The target was a gammaproteobacterial 50S ribosomal protein L7/L12-serine acetyltransferase: MSAENTPMQEQIPVTDTLSLRAVDERHVTELHQLVIKNQHWLQQSLSWPAEVSHEDETRRHVQGNVMLHQRGYAKMFLLFLHEEIIGVLSFNQIEPINKTAYIGYWIDESHNGQGLLSQALQAFMDYYARSGTVRRFVIKCRVANHKSNQVALRNGFTLEGCLKQAEFLNGSYDDQNIYGRIIDCDGQ

The starting design was a 66-residue minibinder: MRLTEEEKERVIRLLLEETGGRDEEEIRALVYAIDRNLSYNGDSPPPDPEFELAARAREYLERRRR

Here is the predicted structure of the unmutated complex.
């Protein structure tokens, strides 16, 4: 396939088997199937998975993120192990003036505990720090979400605060940790 | 942001009025994507989530027109 016939998809290499690829519409069916497969697990920590039923909802989400990605208002990448989608890593919100990005992520349940998300996260942050686009990275997660807290701590984030009872999910108001990390590159 | 379907439909209708009925599918995609993106990692809705969602989508739509 020549370059003239297939638009270049933005990619961030992580390892020889692991990469981040910007979402586009060709991935909708595979991504949707992965969401449905993990729905029961994801909805324990995220509000949106329980509401996903039809592929058109996933298509709409992808279409919106393609637009936001192009303009730098958000970034949505799919995590590929070889050629299989195993998760999502994103900047759900970018504050351009502050060069600050708010990180969201999830990974397929059967791929947990292998360090894959941590490797991808490091590459993701380095990529945008080197370009000068982002210098401050933020993770917000429920205090009780031990896995997400460990991702932040293992990847050099500093606990900056705890918001008491800040999230209502699954019938309770839960505390939320705010983690920040600064990677300041001169862009040269 | 965790808006209900009805709240999102109100935001979409407002934006469609501002665009003269154009770009419905694009507006809908933006509204849904922004809503879900800002719900990640336990983000709580802002005090007026319909206003905030509309403002964010409007910013994109206005910049595109320029």
């Amino acid at each position: 396939m020549s370059a003239e016939n297939t638009p270049m998809q933005e990619q961030i290499p992580v390892t020889d088997t692991l990469s981040l690829r910007a979402v586009d519409e060709r991935h909708v069916t595979e991504l949707h199937q992965l969401v449905i497969k993990n729905q029961h697990w994801l909805q324990q920590s995220l509000s949106w998975p329980a509401e996903v039923s039809h592929e058109d909802e996933t298509r709409r989400h992808v279409q919106g993120n393609v637009m936001l990605h192009q303009r730098g208002y958000a970034k949505m990448f799919l995590l590929f192990l070889h050629e299989e989608i195993i998760g999502v890593l994103s900047f759900n919100q970018i504050e351009p003036i502050n060069k600050t990005a708010y990180i969201g992520y999830w990974i397929d349940e059967s791929h947990n505990g292998q360090g894959l998300l941590s490797q991808a996260l490091q590459a993701f942050m380095d990529y945008y720090a080197r370009s000068g686009t982002v210098r401050r990275f933020v993770i917000k997660c429920r205090v009780a979400n031990h896995k997400s807290n460990q991702v932040a701590l293992r990847n050099g984030f500093t606990l900056e605060g705890c918001l008491k009872q800040a999230e209502f999910l699954n019938g309770s108001y839960d505390d939320q940790n705010i983690y920040g990390r600064i990677i300041d590159c001169d862009g040269q | 942001m965790r808006l209900t379907e009805e709240e999102k439909e109100r935001v979409i209708r407002l934006l469609l009025e501002e665009t003269g009925g154009r770009d419905e599918e694009e507006i809908r995609a933006l509204v849904y994507a922004i809503d879900r993106n800002l719900s990640y990692n336990g983000d709580s809705p802002p005090p007026d989530p319909e206003f905030e969602l509309a403002a964010r989508a409007r910013e994109y739509l206005e910049r595109r027109r320029r």

The site combined a helical face of the target, running from R60 to R71, with loop residues such as W48 and Y73 and strand residues such as N92, K140 and F168. The binder laid its second helix across this surface, with its third helix beside target R71 and Y73. All structures and binding effects were computed from models rather than measured.

The first variant carried N41L, replacing a second-helix asparagine whose backbone hydrogen-bonded to target Q176. As a result, predicted affinity was neither gained nor lost, and the starting sequence remained the working design. The leucine rested against target Q93 and Y102 and its backbone bonded to target K140, apparently an even exchange.

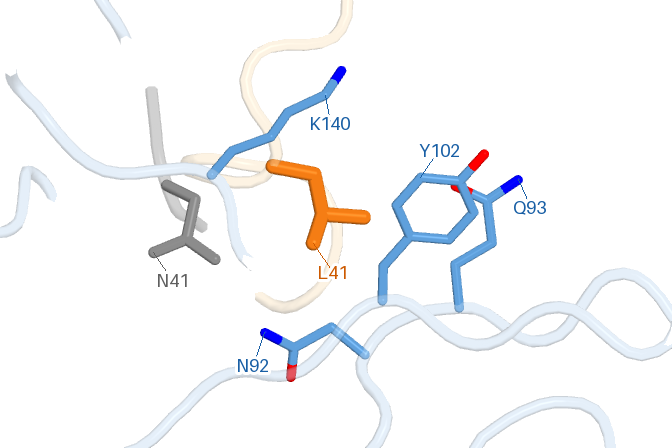
N41L near target N92, Q93, Y102 and K140, with the old binder laid onto the new pose, the old side chain gray, the new one orange and target residues blue. Only one of the repeated predictions is pictured each time, with dashes for its possible hydrogen bonds; the text follows the consensus of the predictions, so the two can differ.

The next variant combined R2A, A29L, Y40E and S44T. R2 had contacted target S47 and F168, A29 target Q63, and Y40 target W48, N92 and G104, while S44 grazed target A166. The set seemed favorable to predicted binding and became the working design. E40 hydrogen-bonded to target W48 and N92, L29 spanned target R60, Q63 and M67, and T44 paired backbones with target A166 and touched target Y173. A2 kept little contact. A carboxylate can accept hydrogen bonds from both indole and amide groups, which may suit position 40, but no mutation could be credited alone.

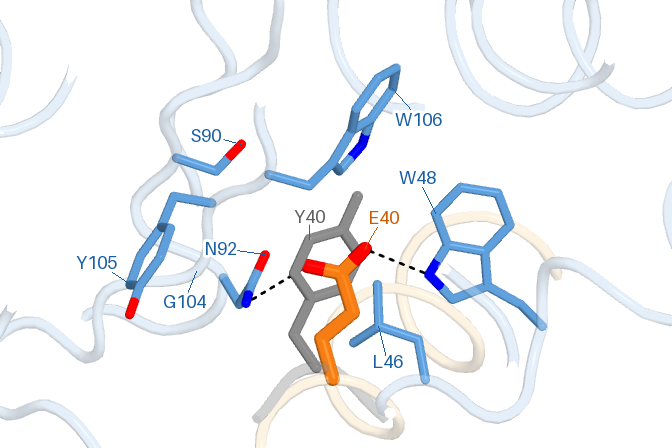
Y40E among target L46, W48, N92 and G104.

S39D and R63K changed a second-helix serine that brushed target S47 and W48 and a tail arginine that brushed target R71 and Y73. In our computational screen, the pair was predicted to weaken binding and was dropped. D39 hydrogen-bonded to target S47 and K63 lay against target Y73, contacts that did not explain the loss.

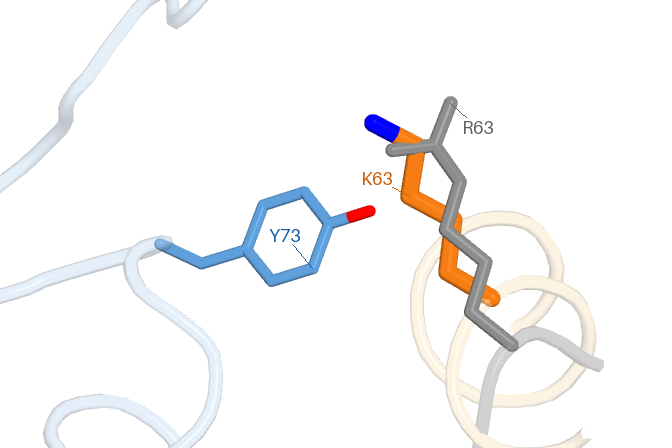
R63K beside target Y73.

L29A reverted the leucine spanning target R60, Q63 and M67. The thing to know about this mutation is that it left the modelled interaction much as it was, so L29 stayed. Alanine reached only target Q63, suggesting that leucine's wider coverage had contributed little to the earlier gain.

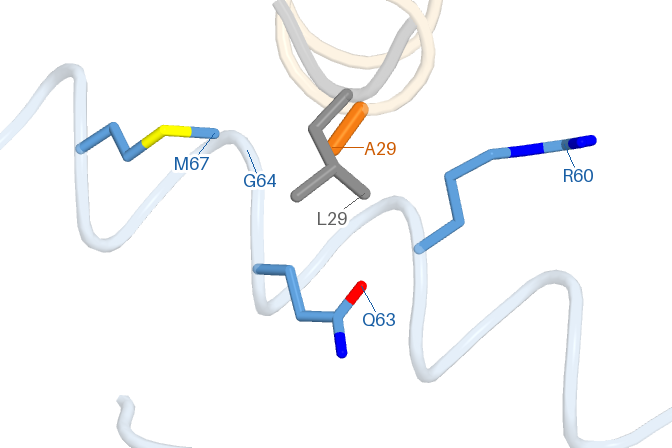
L29A facing target R60, Q63, G64 and M67.

A33L enlarged a second-helix alanine that sat against target G64. Much predicted affinity was lost as a result, and alanine was retained. The variant could not be placed reliably on the target. Glycine lets a neighboring helix approach closely, so there was probably no room for leucine.

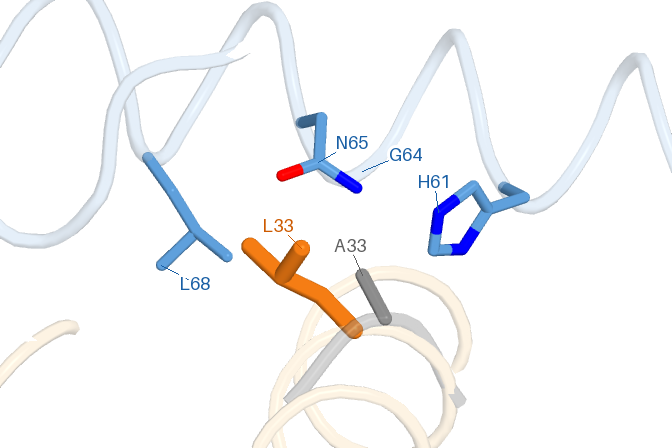
A33L laid onto the earlier design's pose, with target H61, G64, N65 and L68.

L30I altered a second-helix leucine nestled against target M67 and L68. Placed in the working design, it appeared to favor computed binding and was carried forward. Isoleucine kept the same partners, while binder E5 and E26 gained salt bridges to target R60 and R71, respectively, and binder I34 reached target Y73 as binder E59 left it. Branching nearer the backbone may have adjusted how the helix sat on this hydrophobic patch.

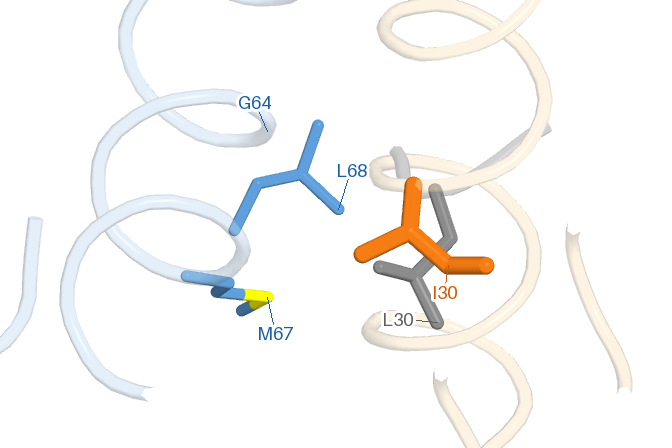
L30I against target G64, M67 and L68.

Y60A and R64P removed a third-helix ring lying on target M67, L68, R71 and Y73 and a tail arginine close to the like-charged target R71. The screen predicted essentially unchanged binding, and neither was adopted. A60 touched only target Y73 and P64 skimmed target Q70 and R71. New backbone hydrogen bonds from binder L61 and R63 to target R71 may have offset the lost packing.

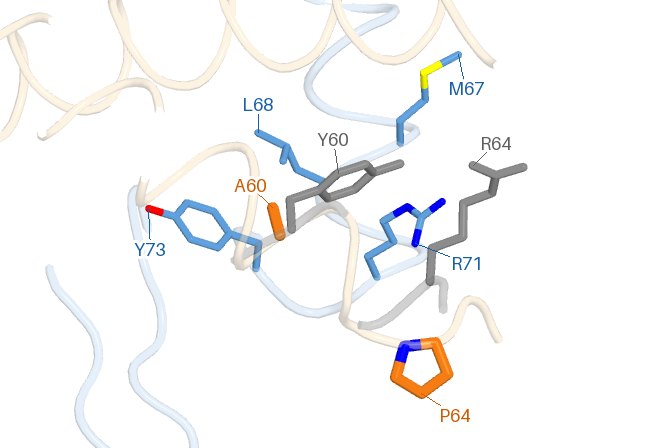
Y60A and R64P near target M67, L68, R71 and Y73.

N37D replaced a second-helix asparagine that hydrogen-bonded to target N65 and leaned on target N92. This mutation greatly weakened the modelled interaction and was discarded. No dependable bound arrangement emerged. Aspartate has nearly the same shape, so the likely cause was a charge in a sheltered position, or the loss of the amide's hydrogen-bond donor.

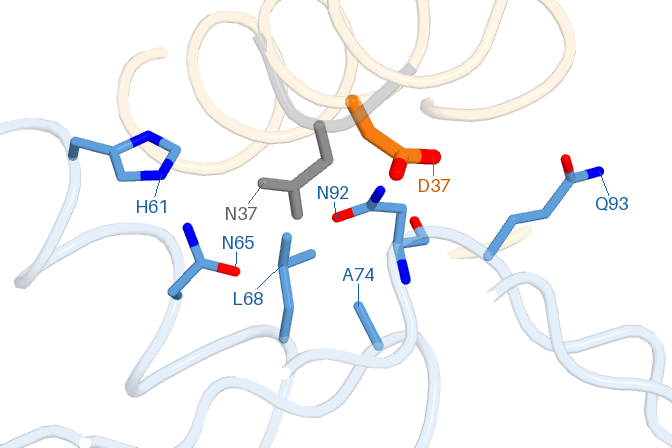
N37D laid onto the earlier design's pose, with target H61, N65, L68 and N92.

A33L was then paired with N41G, changing the alanine against target G64 and the asparagine whose backbone bonded to target Q176. As a result, predicted affinity fell steeply, and the working design stood. The binder's placement was again uncertain. Because A33L alone had done as much, the variant revealed little about glycine at position 41.

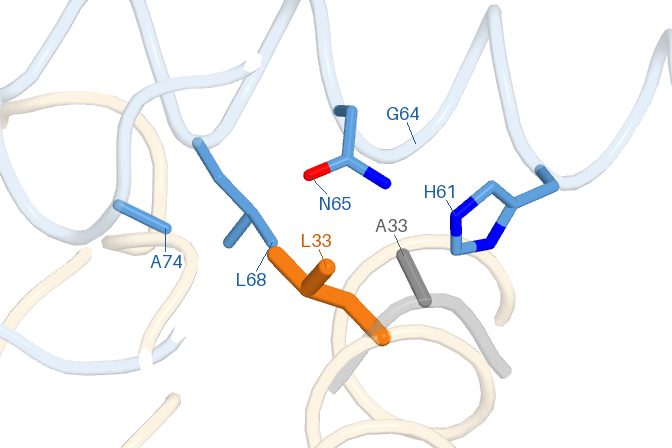
A33L laid onto the earlier design's pose, with target H61, G64, N65, L68 and A74.

Y32E, R36L, N37H and N41T all lay along the second helix. Y32 had touched target R60, R36 target W48 and H61, N37 target N65 and N92, and N41 target Q176. Together they seemed highly unfavorable to predicted binding and were not kept. With no trustworthy complex to inspect, the cause remained open, although the N37D result made position 37 a suspect.

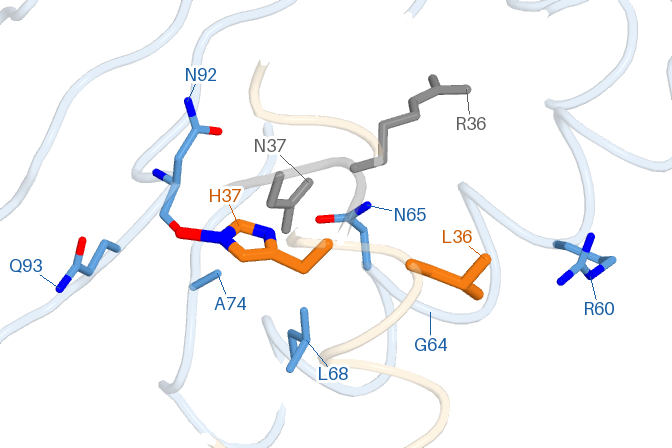
N37H and R36L near target R60, G64, N65 and N92.

Another variant joined E7Q, K8R, T44K and Y60A. E7 and K8, in the first helix, had no stable target contacts, T44 lay along target A166 to F168 and Y173, and Y60 covered target M67, L68, R71 and Y73. Binding was predicted to stay about the same, so the working design did too. R8 approached the like-charged target R60 and A60 retained only target Y73. K44 preserved the backbone pairing with target A166, which plausibly depended little on the side chain.

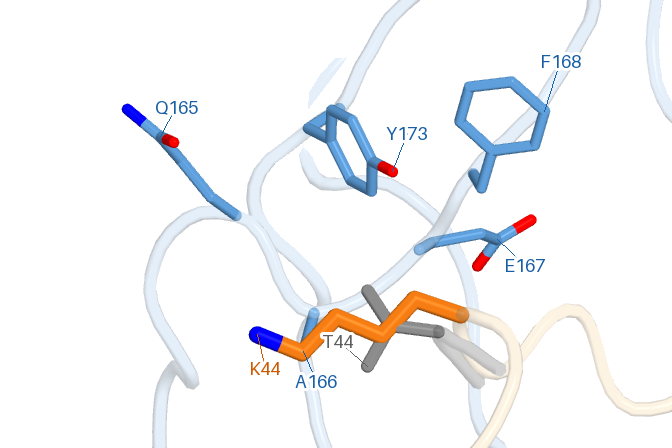
T44K alongside target A166, E167, F168 and Y173.

Y32Q, E40V, R56I and R63E came next. Y32 had rested on target R60, E40 had hydrogen-bonded to target W48 and N92, R56 had made a backbone hydrogen bond to target Y73, and R63 had contacted target G72, Y73 and P96. The combination severely weakened the computed interaction and was set aside. V40 still touched target W48 and N92 but lacked the hydrogen bonds, Q32 and I56 made little or no contact, and E63 kept only target Y73. The salt bridges from binder E5 and E26 also vanished, though E25 formed one with target R60. Lost polar contacts probably mattered, but their shares could not be separated.

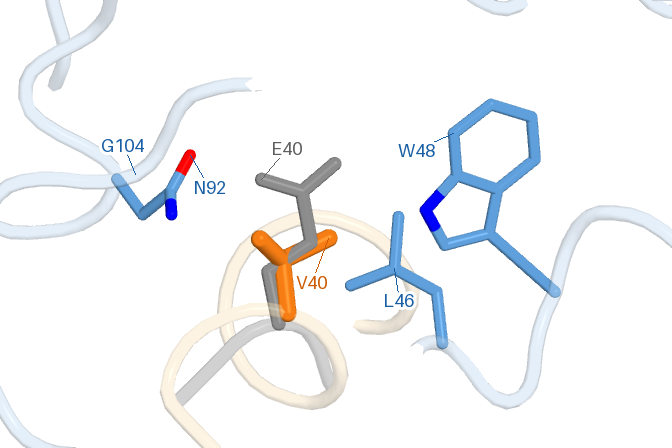
E40V among target L46, W48, N92 and G104.

Y60A was also tested alone, removing the ring from target M67, L68, R71 and Y73. No appreciable predicted affinity was gained or lost, and Y60 remained. Alanine again touched only target Y73, while the backbones of binder L61 and R63 bonded to target R71. The tyrosine therefore looked dispensable despite its broad contact, perhaps because its neighbors could compensate.

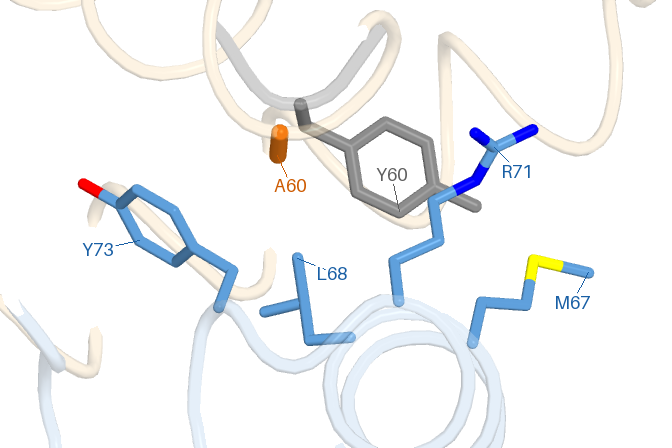
Y60A opposite target M67, L68, R71 and Y73.

I34P replaced a second-helix isoleucine in contact with target L68 and Y73. In the working design it appeared very unfavorable to modelled binding, and it was rejected. No convincing placement was found. Proline lacks the backbone amide hydrogen that a helix needs, so it probably distorted the main binding helix.

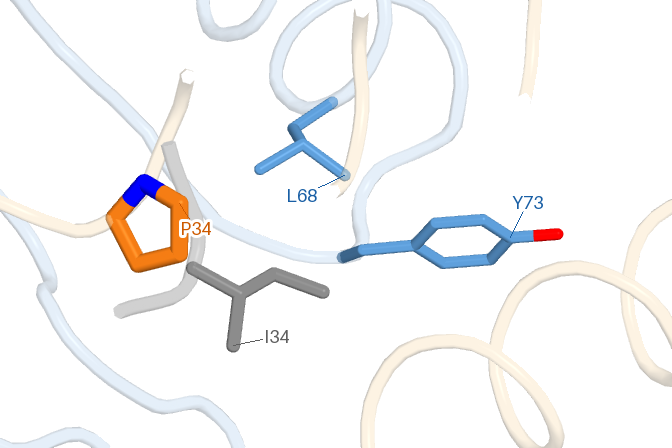
I34P beside target L68 and Y73.

P45N and R64P changed a loop proline resting on target F168 and the arginine next to target R71. In our screen, the pair was predicted to strengthen binding, and both entered the working design. N45 lay against target Y173, P64 only grazed target R71, and binder N41 and G42 gained hydrogen bonds to target N92 and Q176, respectively. Some contacts with target R60 and F168 were lost. A reseated loop or reduced charge repulsion could have helped. R64P had made no difference alongside Y60A, which pointed toward P45N without isolating it.

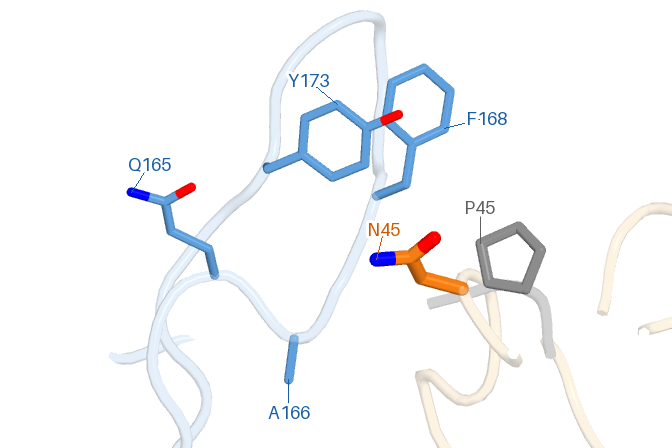
P45N near target Q165, A166, F168 and Y173.

N41L was tried again, now that the asparagine hydrogen-bonded to target N92 as well as Q176. It left the predicted interaction about as strong as before and was not adopted. Leucine kept the backbone bond to target Q176 and settled against target N92 and Y102, so nonpolar contact may have replaced the missing hydrogen bond.

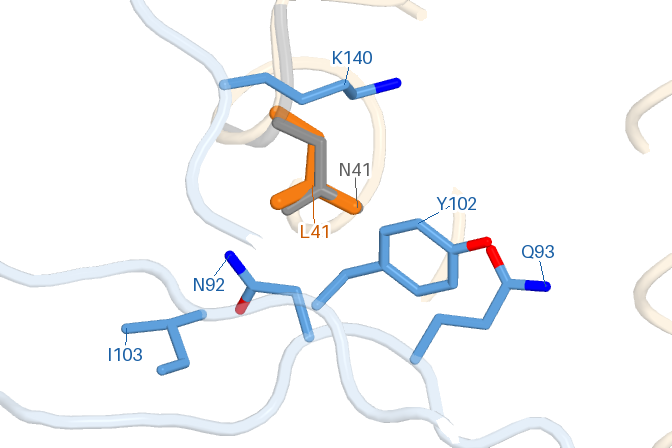
N41L among target N92, Q93, Y102 and K140.

R66Y changed the binder's C-terminal residue, which scarcely reached target Q70. The result was no real change in expected affinity, and R66 stayed. Y66 formed a backbone-to-backbone hydrogen bond with target Q70, while binder N41 lost its bond to target Q176. A contact at a presumably mobile chain end may have been worth little.

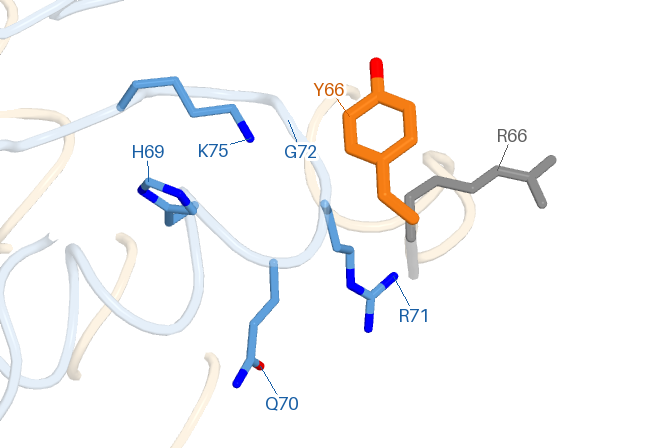
R66Y near target H69, Q70, R71 and G72.

R36M and N37Y replaced an arginine that lay on target W48 and hydrogen-bonded to target H61, and the asparagine between target N65 and N92. The pair seemed strongly unfavorable to predicted binding and was dropped. M36 kept the packing without the hydrogen bond. Y37 still bonded to target N65 and also reached target L68 and A74, but binder N41 lost target N92 and binder T44 lost its bond to target F168. The larger ring may have displaced its neighbors, although R36M could also have contributed.

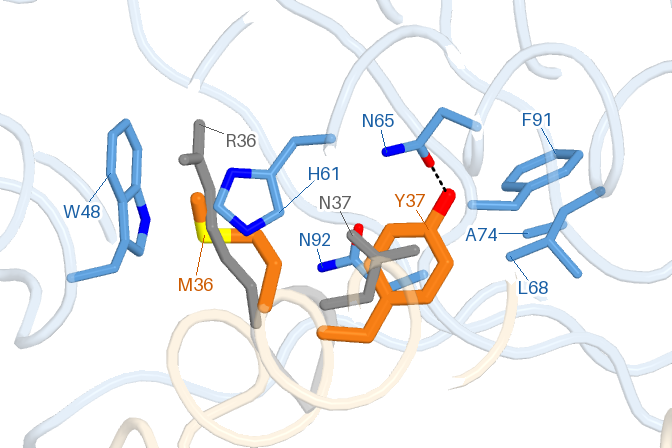
N37Y and R36M among target W48, H61, N65, L68 and N92.

The best design overall carried R2A, A29L, L30I, Y40E, S44T, P45N and R64P, had a confidently modelled interface, and was predicted to bind far better than the start: MALTEEEKERVIRLLLEETGGRDEEEIRLIVYAIDRNLSENGDTNPPDPEFELAARAREYLERPRR

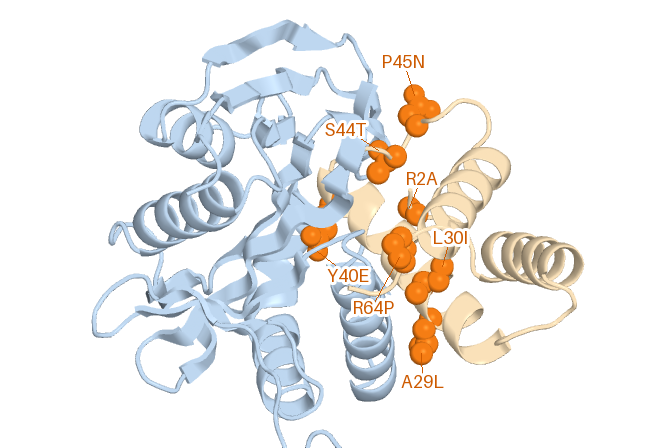
The whole final complex, with the target pale blue, the binder pale orange and side chains that differ from the start as orange spheres.

For this target, the predictions favored an unbroken second helix fitted closely to the target's helical face. That meant a small residue, alanine, at binder position 33 opposite target G64, and hydrophobic residues at 30 and 34 over target M67, L68 and Y73, with isoleucine preferred to leucine at 30. Further along they favored polar side chains, most clearly a compact neutral amide at 37 facing target N65. On evidence from combined mutations only, they also favored glutamate at 40 for target W48 and N92, arginine at 36 for target H61, and asparagine at 45 together with proline at 64. Binder positions 29, 41, 44, 60 and 66 tolerated substitution. The changes to avoid were bulk at 33, proline at 34, a negative charge or probably a ring at 37, and the pairing of S39D with R63K.